The target is glutathione S-transferase A5.

Target sequence: MVEIDGMKLVQTRAILNYIASKYNLYGKDIKERALIDMYTEGIVDLTEMVSLLITCQPEERDAKTALVKEKIQNRYFPAFEKVLKSHGQDYLVGNKLSRADIHLVELLYYVAA

Starting minibinder sequence: MFFKFLFKLFAKIRKIFKEMMKNGDLSLDDFDEEEFDKALDSFMKLIEELDDDDDDDDDELFAAAATLAKIILSYLKKNQ

The predicted pose of the binder on its target:
């Protein structure tokens, strides 16, 4: 874990968690919270995979980056699209913004880095 | 597709951030509304051009979505 980047990661996630708590983005009941937690854990696992690419040897980094992007594009994004189509709404859970949606944005931020 | 979901998600997050700043719940020093709106519009145009799932140009869509995420997160308090 890169020390400076690690500080940014923790700070950004802490800010996002603060927003989630303040605006009650944890779902309206236990069922919604379980779904939000399930999606968030999958997204955070992907974010951790992306952050570990920095520690790869440079000669392996391009290949591993391509594999992670392919997994996101061909496995995770279609699964999220299927969820969205199943209820026809603009958010992953509960027809309102939740921390699962926010962590998806965080994932995209680290992919760009 | 999923990129259209991301477009709608970014638009709604912007609306929430705007309301949070209006309410004083979140302090963003340098929210460049024009830069975000320009990036969002470019993302939608790119989605329309590359909405062929048989094409391997998803890297451009991915990069555009990542740019939007970077703009949003750079508006978090103090350390853009």
């Amino acid at each position: 874990m890169v020390e400076i980047d690690g500080m940014k990661l923790v700070q950004t996630r802490a800010i996002l968690n603060y927003i989630a708590s303040k605006y009650n983005l944890y779902g309206k009941d236990i069922k919604e919270r379980a779904l939000i937690d399930m999606y968030t854990e999958g997204i955070v696992d992907l974010t951790e995979m992306v952050s570990l690419l920095i520690t790869c040897q440079p000669e392996e980094r391009d290949a591993k980056t391509a594999l992670v992007k392919e997994k996101i594009q061909n496995r995770y994004f279609p699964a999220f699209e299927k969820v969205l189509k199943s209820h026809g709404q603009d958010y992953l859970v509960g027809n309102k913004l939740s921390r699962a949606d926010i962590h998806l944005v965080e994932l995209l931020y680290y992919v760009a880095a | 597709m999923f990129f259209k979901f991301l477009f709608k998600l970014f638009a709604k997050i912007r609306k929430i951030f705007k309301e949070m700043m209006k309410n004083g719940d979140l302090s963003l020093d340098d929210f460049d509304e024009e830069e975000f709106d320009k990036a969002l519009d470019s993302f939608m145009k790119l989605i329309e051009e590359l909405d062929d799932d048989d094409d391997d140009d998803d890297d451009e869509l991915f990069a555009a979505a990542a740019t939007l995420a970077k703009i949003i997160l750079s508006y978090l308090k103090k350390n853009q």

Every structure and outcome here is computed rather than measured, with each effect judged by comparing predicted interfaces.

## Trial 1: F5W

The binder's F5, in helix 1, rests against target residues L84, D90 and L104. With F5W, predicted binding comes out weaker than for the starting design, so F5 stays. The variant cannot be placed on the target with confidence, but the double ring of tryptophan may be too bulky for this site.

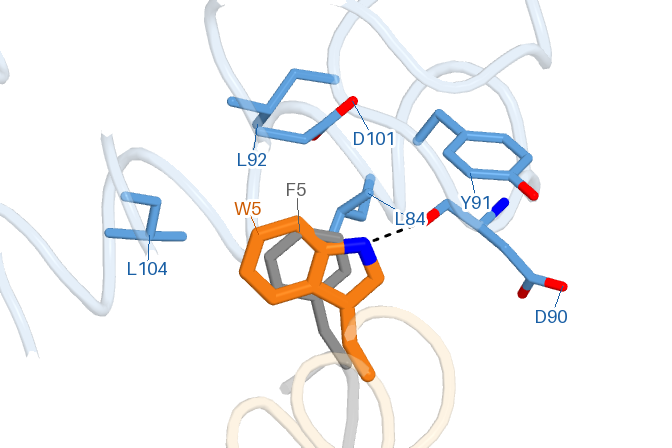
F5W beside target L84, D90, Y91 and L104, with the old side chain in gray, the new one in orange and target residues in blue. Dashes in these pictures mark polar contacts in a single prediction; the discussion ignores those that don't recur across predictions.

## Trial 2: I13L

Further along helix 1, the binder's I13 touches target V105. Scoring I13L suggests better predicted binding to the target, and the mutation is kept. Leucine touches the same V105, so the contacts do not explain the gain. Its greater preference for helices may contribute.

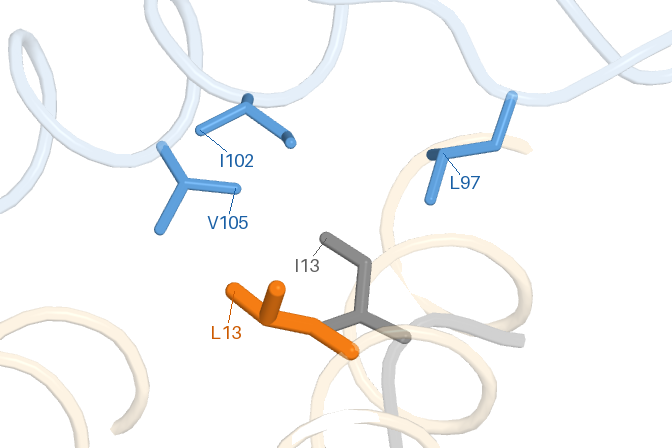
I13L with target L97, I102 and V105.

## Trial 3: L13F

L13F puts an aromatic ring in place of the new leucine next to target V105. Predicted binding by the L13F variant trails that of the best design so far, and L13 remains. The ring reaches target L97 and I102 as well as V105. Touching more residues need not mean fitting better, and a rigid ring may crowd this aliphatic patch.

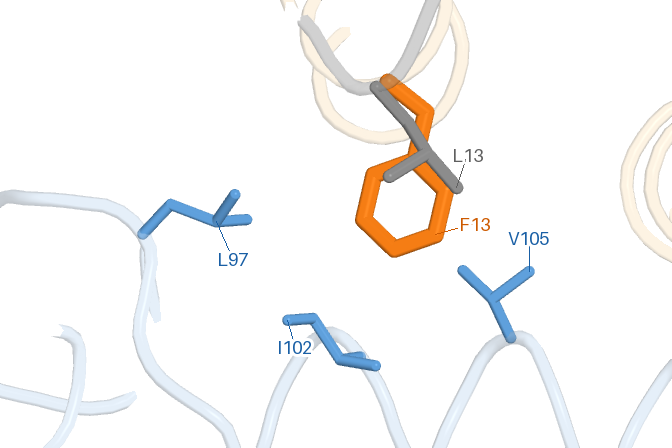
L13F with target L97, I102 and V105.

## Trial 4: F5T

The binder's F5 now lies against target L84, D90, Y91 and L104. With F5T, modelled binding comes out weaker than for the best design so far, and the mutation is dropped. No reliable bound arrangement emerges. Threonine is probably too small to cover the surface that the ring covers, and its branching near the backbone suits a helix poorly.

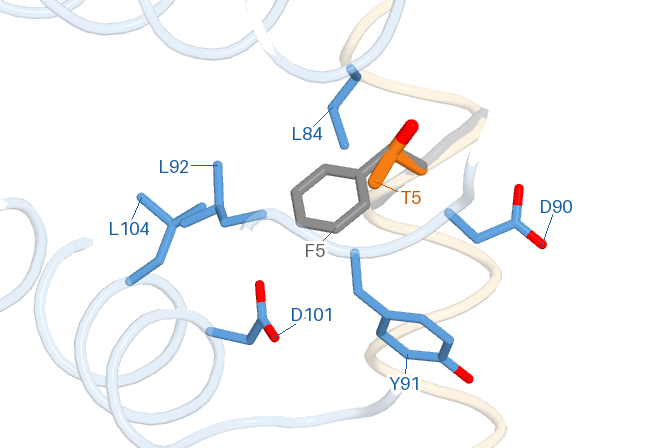
F5T among target L84, D90, Y91 and L104.

## Trial 5: F2E

At the start of helix 1, the binder's F2 nestles among target F77, F80, E81 and L104. Scoring F2E suggests much poorer predicted binding, so F2 is retained. The variant's position on the target is uncertain. A likely cause is that glutamate brings a negative charge to a largely hydrophobic patch, close to the target's own acidic E81.

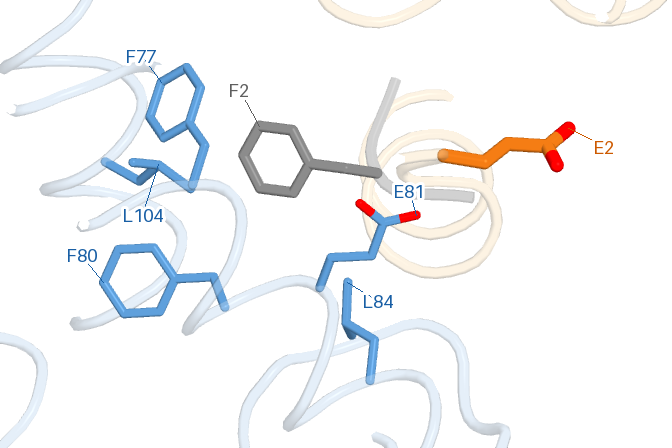
F2E, with the variant laid onto the earlier design's pose, near target F77, F80, E81 and L104.

## Trial 6: F5Y

F5Y adds a hydroxyl to the binder ring that meets target L84, D90, Y91 and L104. Computed binding by the F5Y variant surpasses that of the best design so far, and Y5 is carried forward.

Tyrosine keeps those contacts and adds a hydrogen bond to target D101. Elsewhere, binder L73 gains contact with target L16, while binder K8 stops packing against target D90. Set beside tryptophan and threonine, this suggests that the site favors a single aromatic ring, with a hydroxyl as a useful partner for the nearby carboxylate.

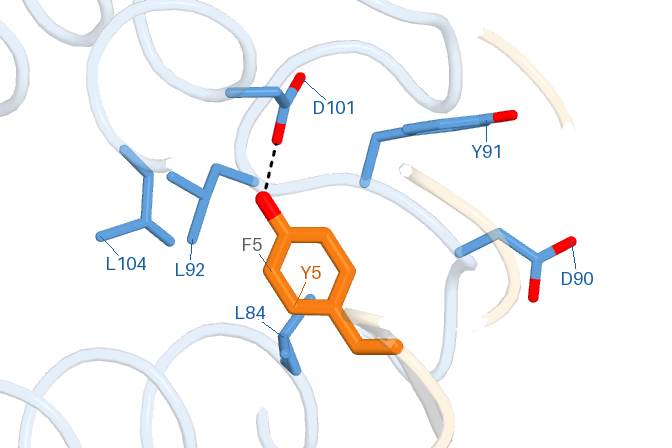
F5Y with target L84, D90, Y91, D101 and L104.

## Trial 7: K8R

The binder's K8, in helix 1, forms a salt bridge with target D90. With K8R, predicted binding comes out about equal to the best design so far, which keeps K8. Arginine preserves the bridge, packs against D90 and hydrogen-bonds to its backbone, but binder Y5 loses contact with that residue. Either positive side chain seems adequate.

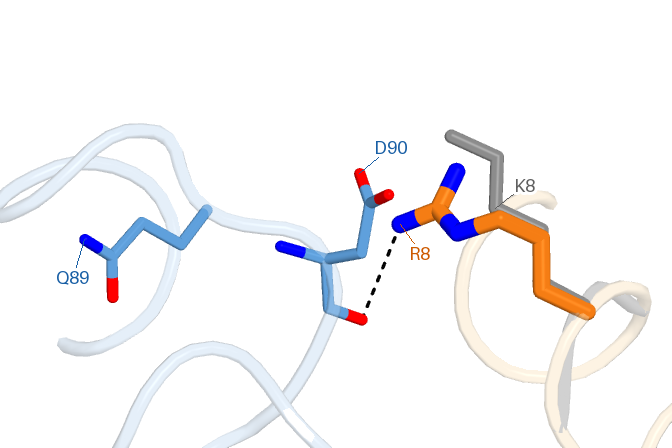
K8R beside target Q89 and D90.

## Trial 8: L9R

The binder's L9, also in helix 1, sits against target D101 and V105. Scoring L9R suggests far poorer modelled binding, and the mutation is discarded. The prediction gives no dependable placement for this variant. Although target D101 offers an opposite charge, burying a long, charged side chain here probably costs more than a salt bridge could repay.

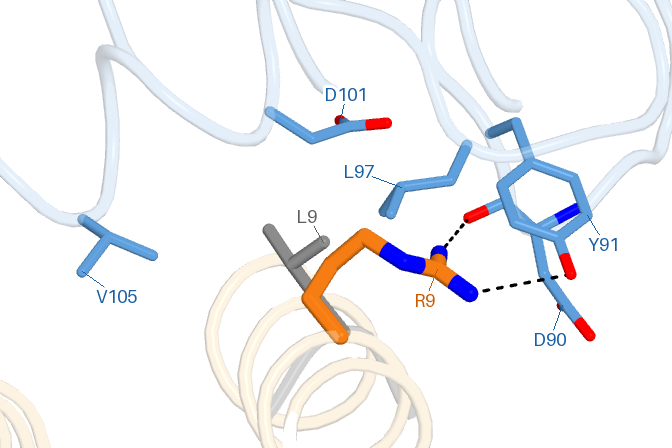
L9R with target Y91, L97, D101 and V105.

## Trial 9: I72M

The binder's I72, in helix 3, makes no consistent contact with the target. Predicted binding by the I72M variant surpasses that of the best design so far, so M72 is adopted.

Methionine has no lasting target contact either. Binder M20 gains contact with target Y18, while packing is lost between binder D25 and target K22 and between binder K77 and target Y109. These shifts do not clearly explain the gain, which may come indirectly from how the binder's helices settle together.

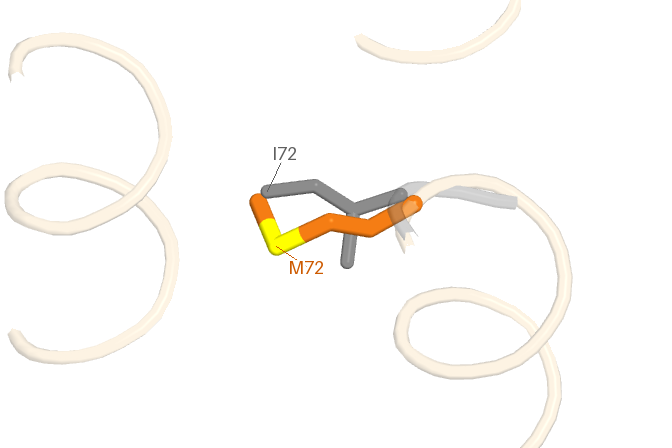
I72M, with no target residue close enough to be drawn.

## Trial 10: D55E

D55 lies in an acidic binder loop and has no regular partner on the target. With D55E, computed binding comes out about equal to the best design so far, and D55 stays. Glutamate also finds no partner, although binder D25 regains its packing against target K22. Keeping the same charge away from the interface presumably changes little.

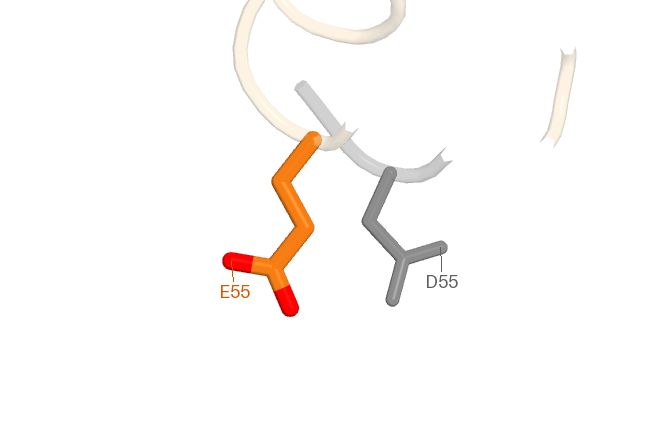
D55E, with no target residue near enough to show.

## Trial 11: E19D

The binder's E19, in helix 1, hydrogen-bonds to target Y23. Scoring E19D suggests essentially unchanged predicted binding, and the mutation is not taken up. The shorter aspartate no longer holds a target contact, while the backbone of binder M1 gains a hydrogen bond to target E81. The bond to Y23 may be worth little, or its loss may be offset.

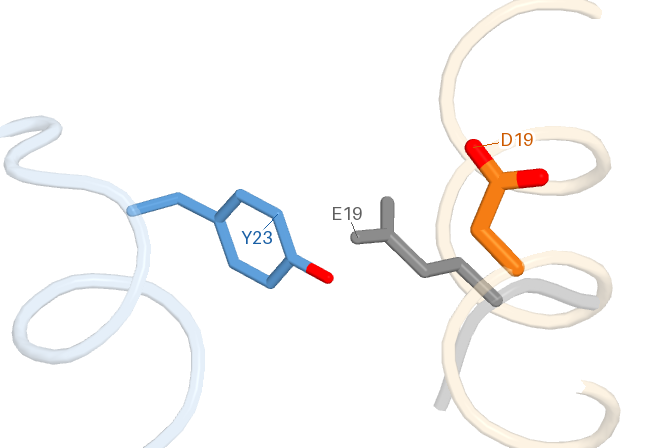
E19D beside target Y23.

## Trial 12: K12E and A66T

The binder's K12, in helix 1, only grazes target Y91 and L97, and its A66, in helix 3, touches target A112. Modelled binding by the variant with K12E and A66T resembles that of the best design so far, and neither mutation is kept.

Binder E12 rests on target L97, and binder T66 meets target L108, V111 and A112. Binder Q80 also reaches target Q11, while binder Y5 loses target D90. Both mutations may be neutral, or their effects may cancel.

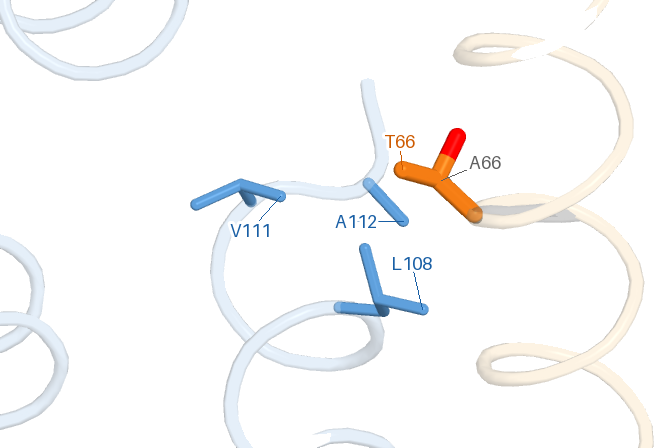
A66T with target L108, V111 and A112.

## Trial 13: L26I

L26, in a binder loop, leans on target I15. With L26I, predicted binding comes out about level with the best design so far, so L26 remains. Isoleucine does not maintain the contact, which suggests that this bit of loop packing contributes little.

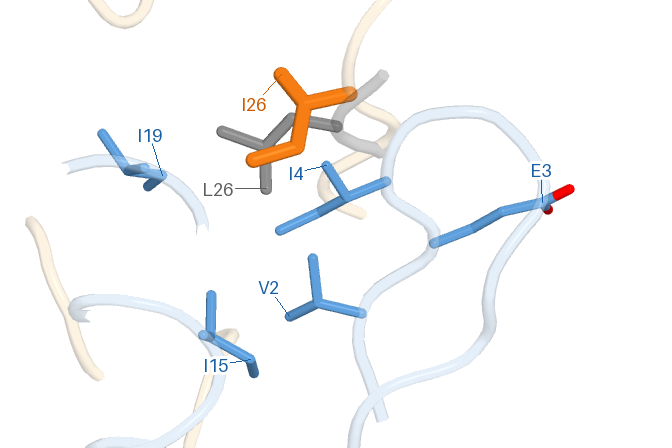
L26I near target V2, I4, I15 and I19.

## Trial 14: L9H

L9H replaces the binder leucine that covers target D101 and V105. Scoring L9H suggests much poorer computed binding, and L9 stays.

Histidine touches target Y91, L97 and D101 and hydrogen-bonds to D101, but loses V105. Binder K8 and K77 also gain packing against target D90 and Y109, respectively. Together with L9R, this points to a need for nonpolar packing at position 9, for which a new hydrogen bond seems a poor substitute.

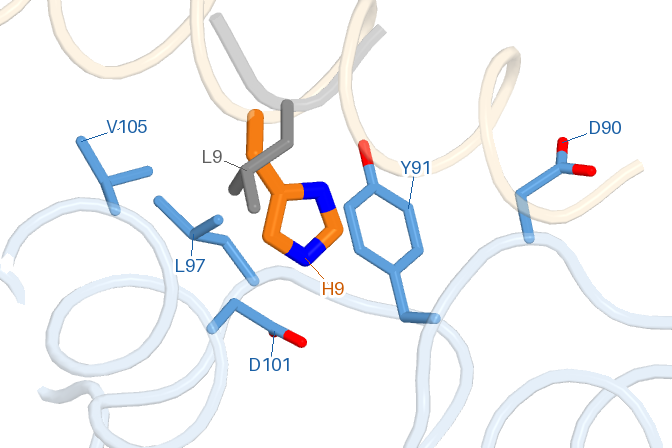
L9H with target Y91, L97, D101 and V105.

## Trial 15: L73I

The binder's L73, in helix 3, spans target T12, L16, V105 and Y109. Predicted binding by the L73I variant trails that of the best design so far, and the mutation is set aside.

Isoleucine keeps target V105 and Y109 but loses T12 and L16. Elsewhere, binder D25 packs against target K22, and binder K77 touches target Y109 and hydrogen-bonds to target Y110. These additions apparently do not make up for leucine's shape, which lets it bridge two stretches of the target.

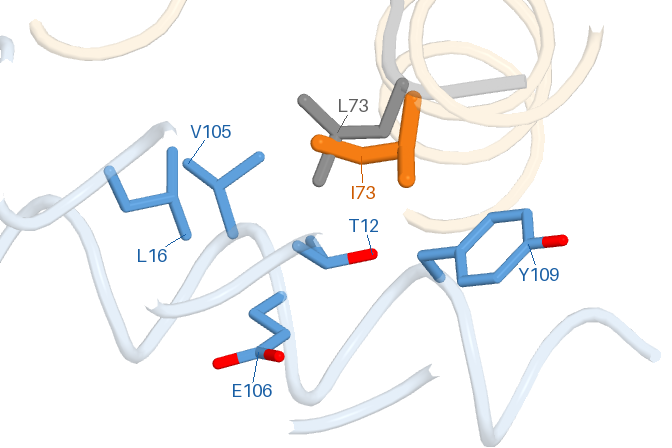
L73I among target T12, L16, V105 and Y109.

## Trial 16: M1S and F2M

The binder's terminal M1 just brushes target E81. Its F2 contacts target F77, F80, E81 and L104, and bonds to E81 through its own backbone. With M1S and F2M, predicted binding comes out stronger than for the best design so far, and both are kept.

Binder S1 still only brushes target E81, and binder M2 retains just target F77 and F80. However, binder F3 and L6 now reach target F77, and binder L13 reaches target L97. A flexible methionine may let helix 1 settle more closely, but neither mutation is tested alone, so the gain belongs to the pair.

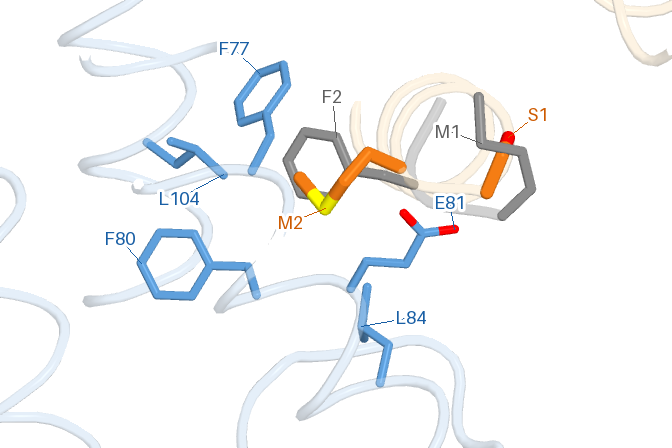
M1S and F2M near target F77, F80, E81 and L104.

## What the target wants

The best design overall comes from trial 16 and carries M1S, F2M, F5Y, I13L and I72M. It is predicted to bind far better than the starting design, with a confidently modelled interface.

Final sequence: SMFKYLFKLFAKLRKIFKEMMKNGDLSLDDFDEEEFDKALDSFMKLIEELDDDDDDDDDELFAAAATLAKIMLSYLKKNQ

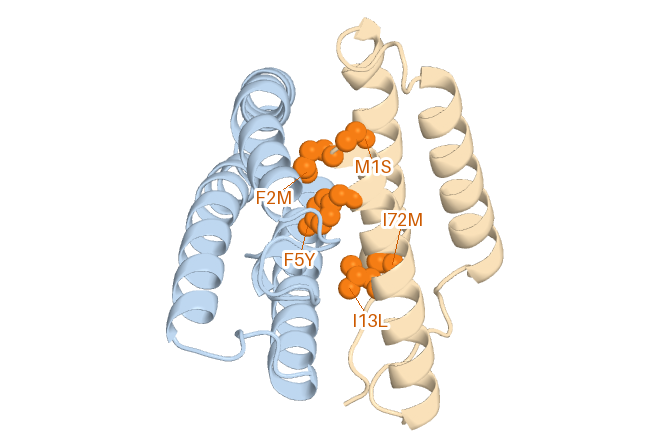
The whole final complex, with the target in pale blue, the binder in pale orange and side chains that differ from the start as orange spheres.

The predictions favor a largely hydrophobic face built from binder helices 1 and 3. In helix 1, position 2 suits a nonpolar side chain against target F77 and F80. Position 5 does best with tyrosine, which combines ring packing with a hydrogen bond to target D101. Positions 9 and 13 favor leucine against target V105. At position 8, lysine or arginine pairs about equally well with target D90.

In helix 3, the predictions favor leucine at position 73, linking target T12 and L16 with V105 and Y109, and methionine at position 72, apparently for indirect reasons. Binder F62 also packs broadly around target F77, L108 and V111, and binder F17 and M20 cover target I19, although no trial tests these positions.

The predictions argue most strongly against glutamate at binder position 2 and charged or polar side chains at position 9. They also disfavor oversized rings at positions 5 and 13, and side chains branched near the backbone at positions 5, 13 and 73. Added contacts alone are a poor guide: the favored side chains match the shape of each hydrophobic patch, and add polar bonds only where that packing survives.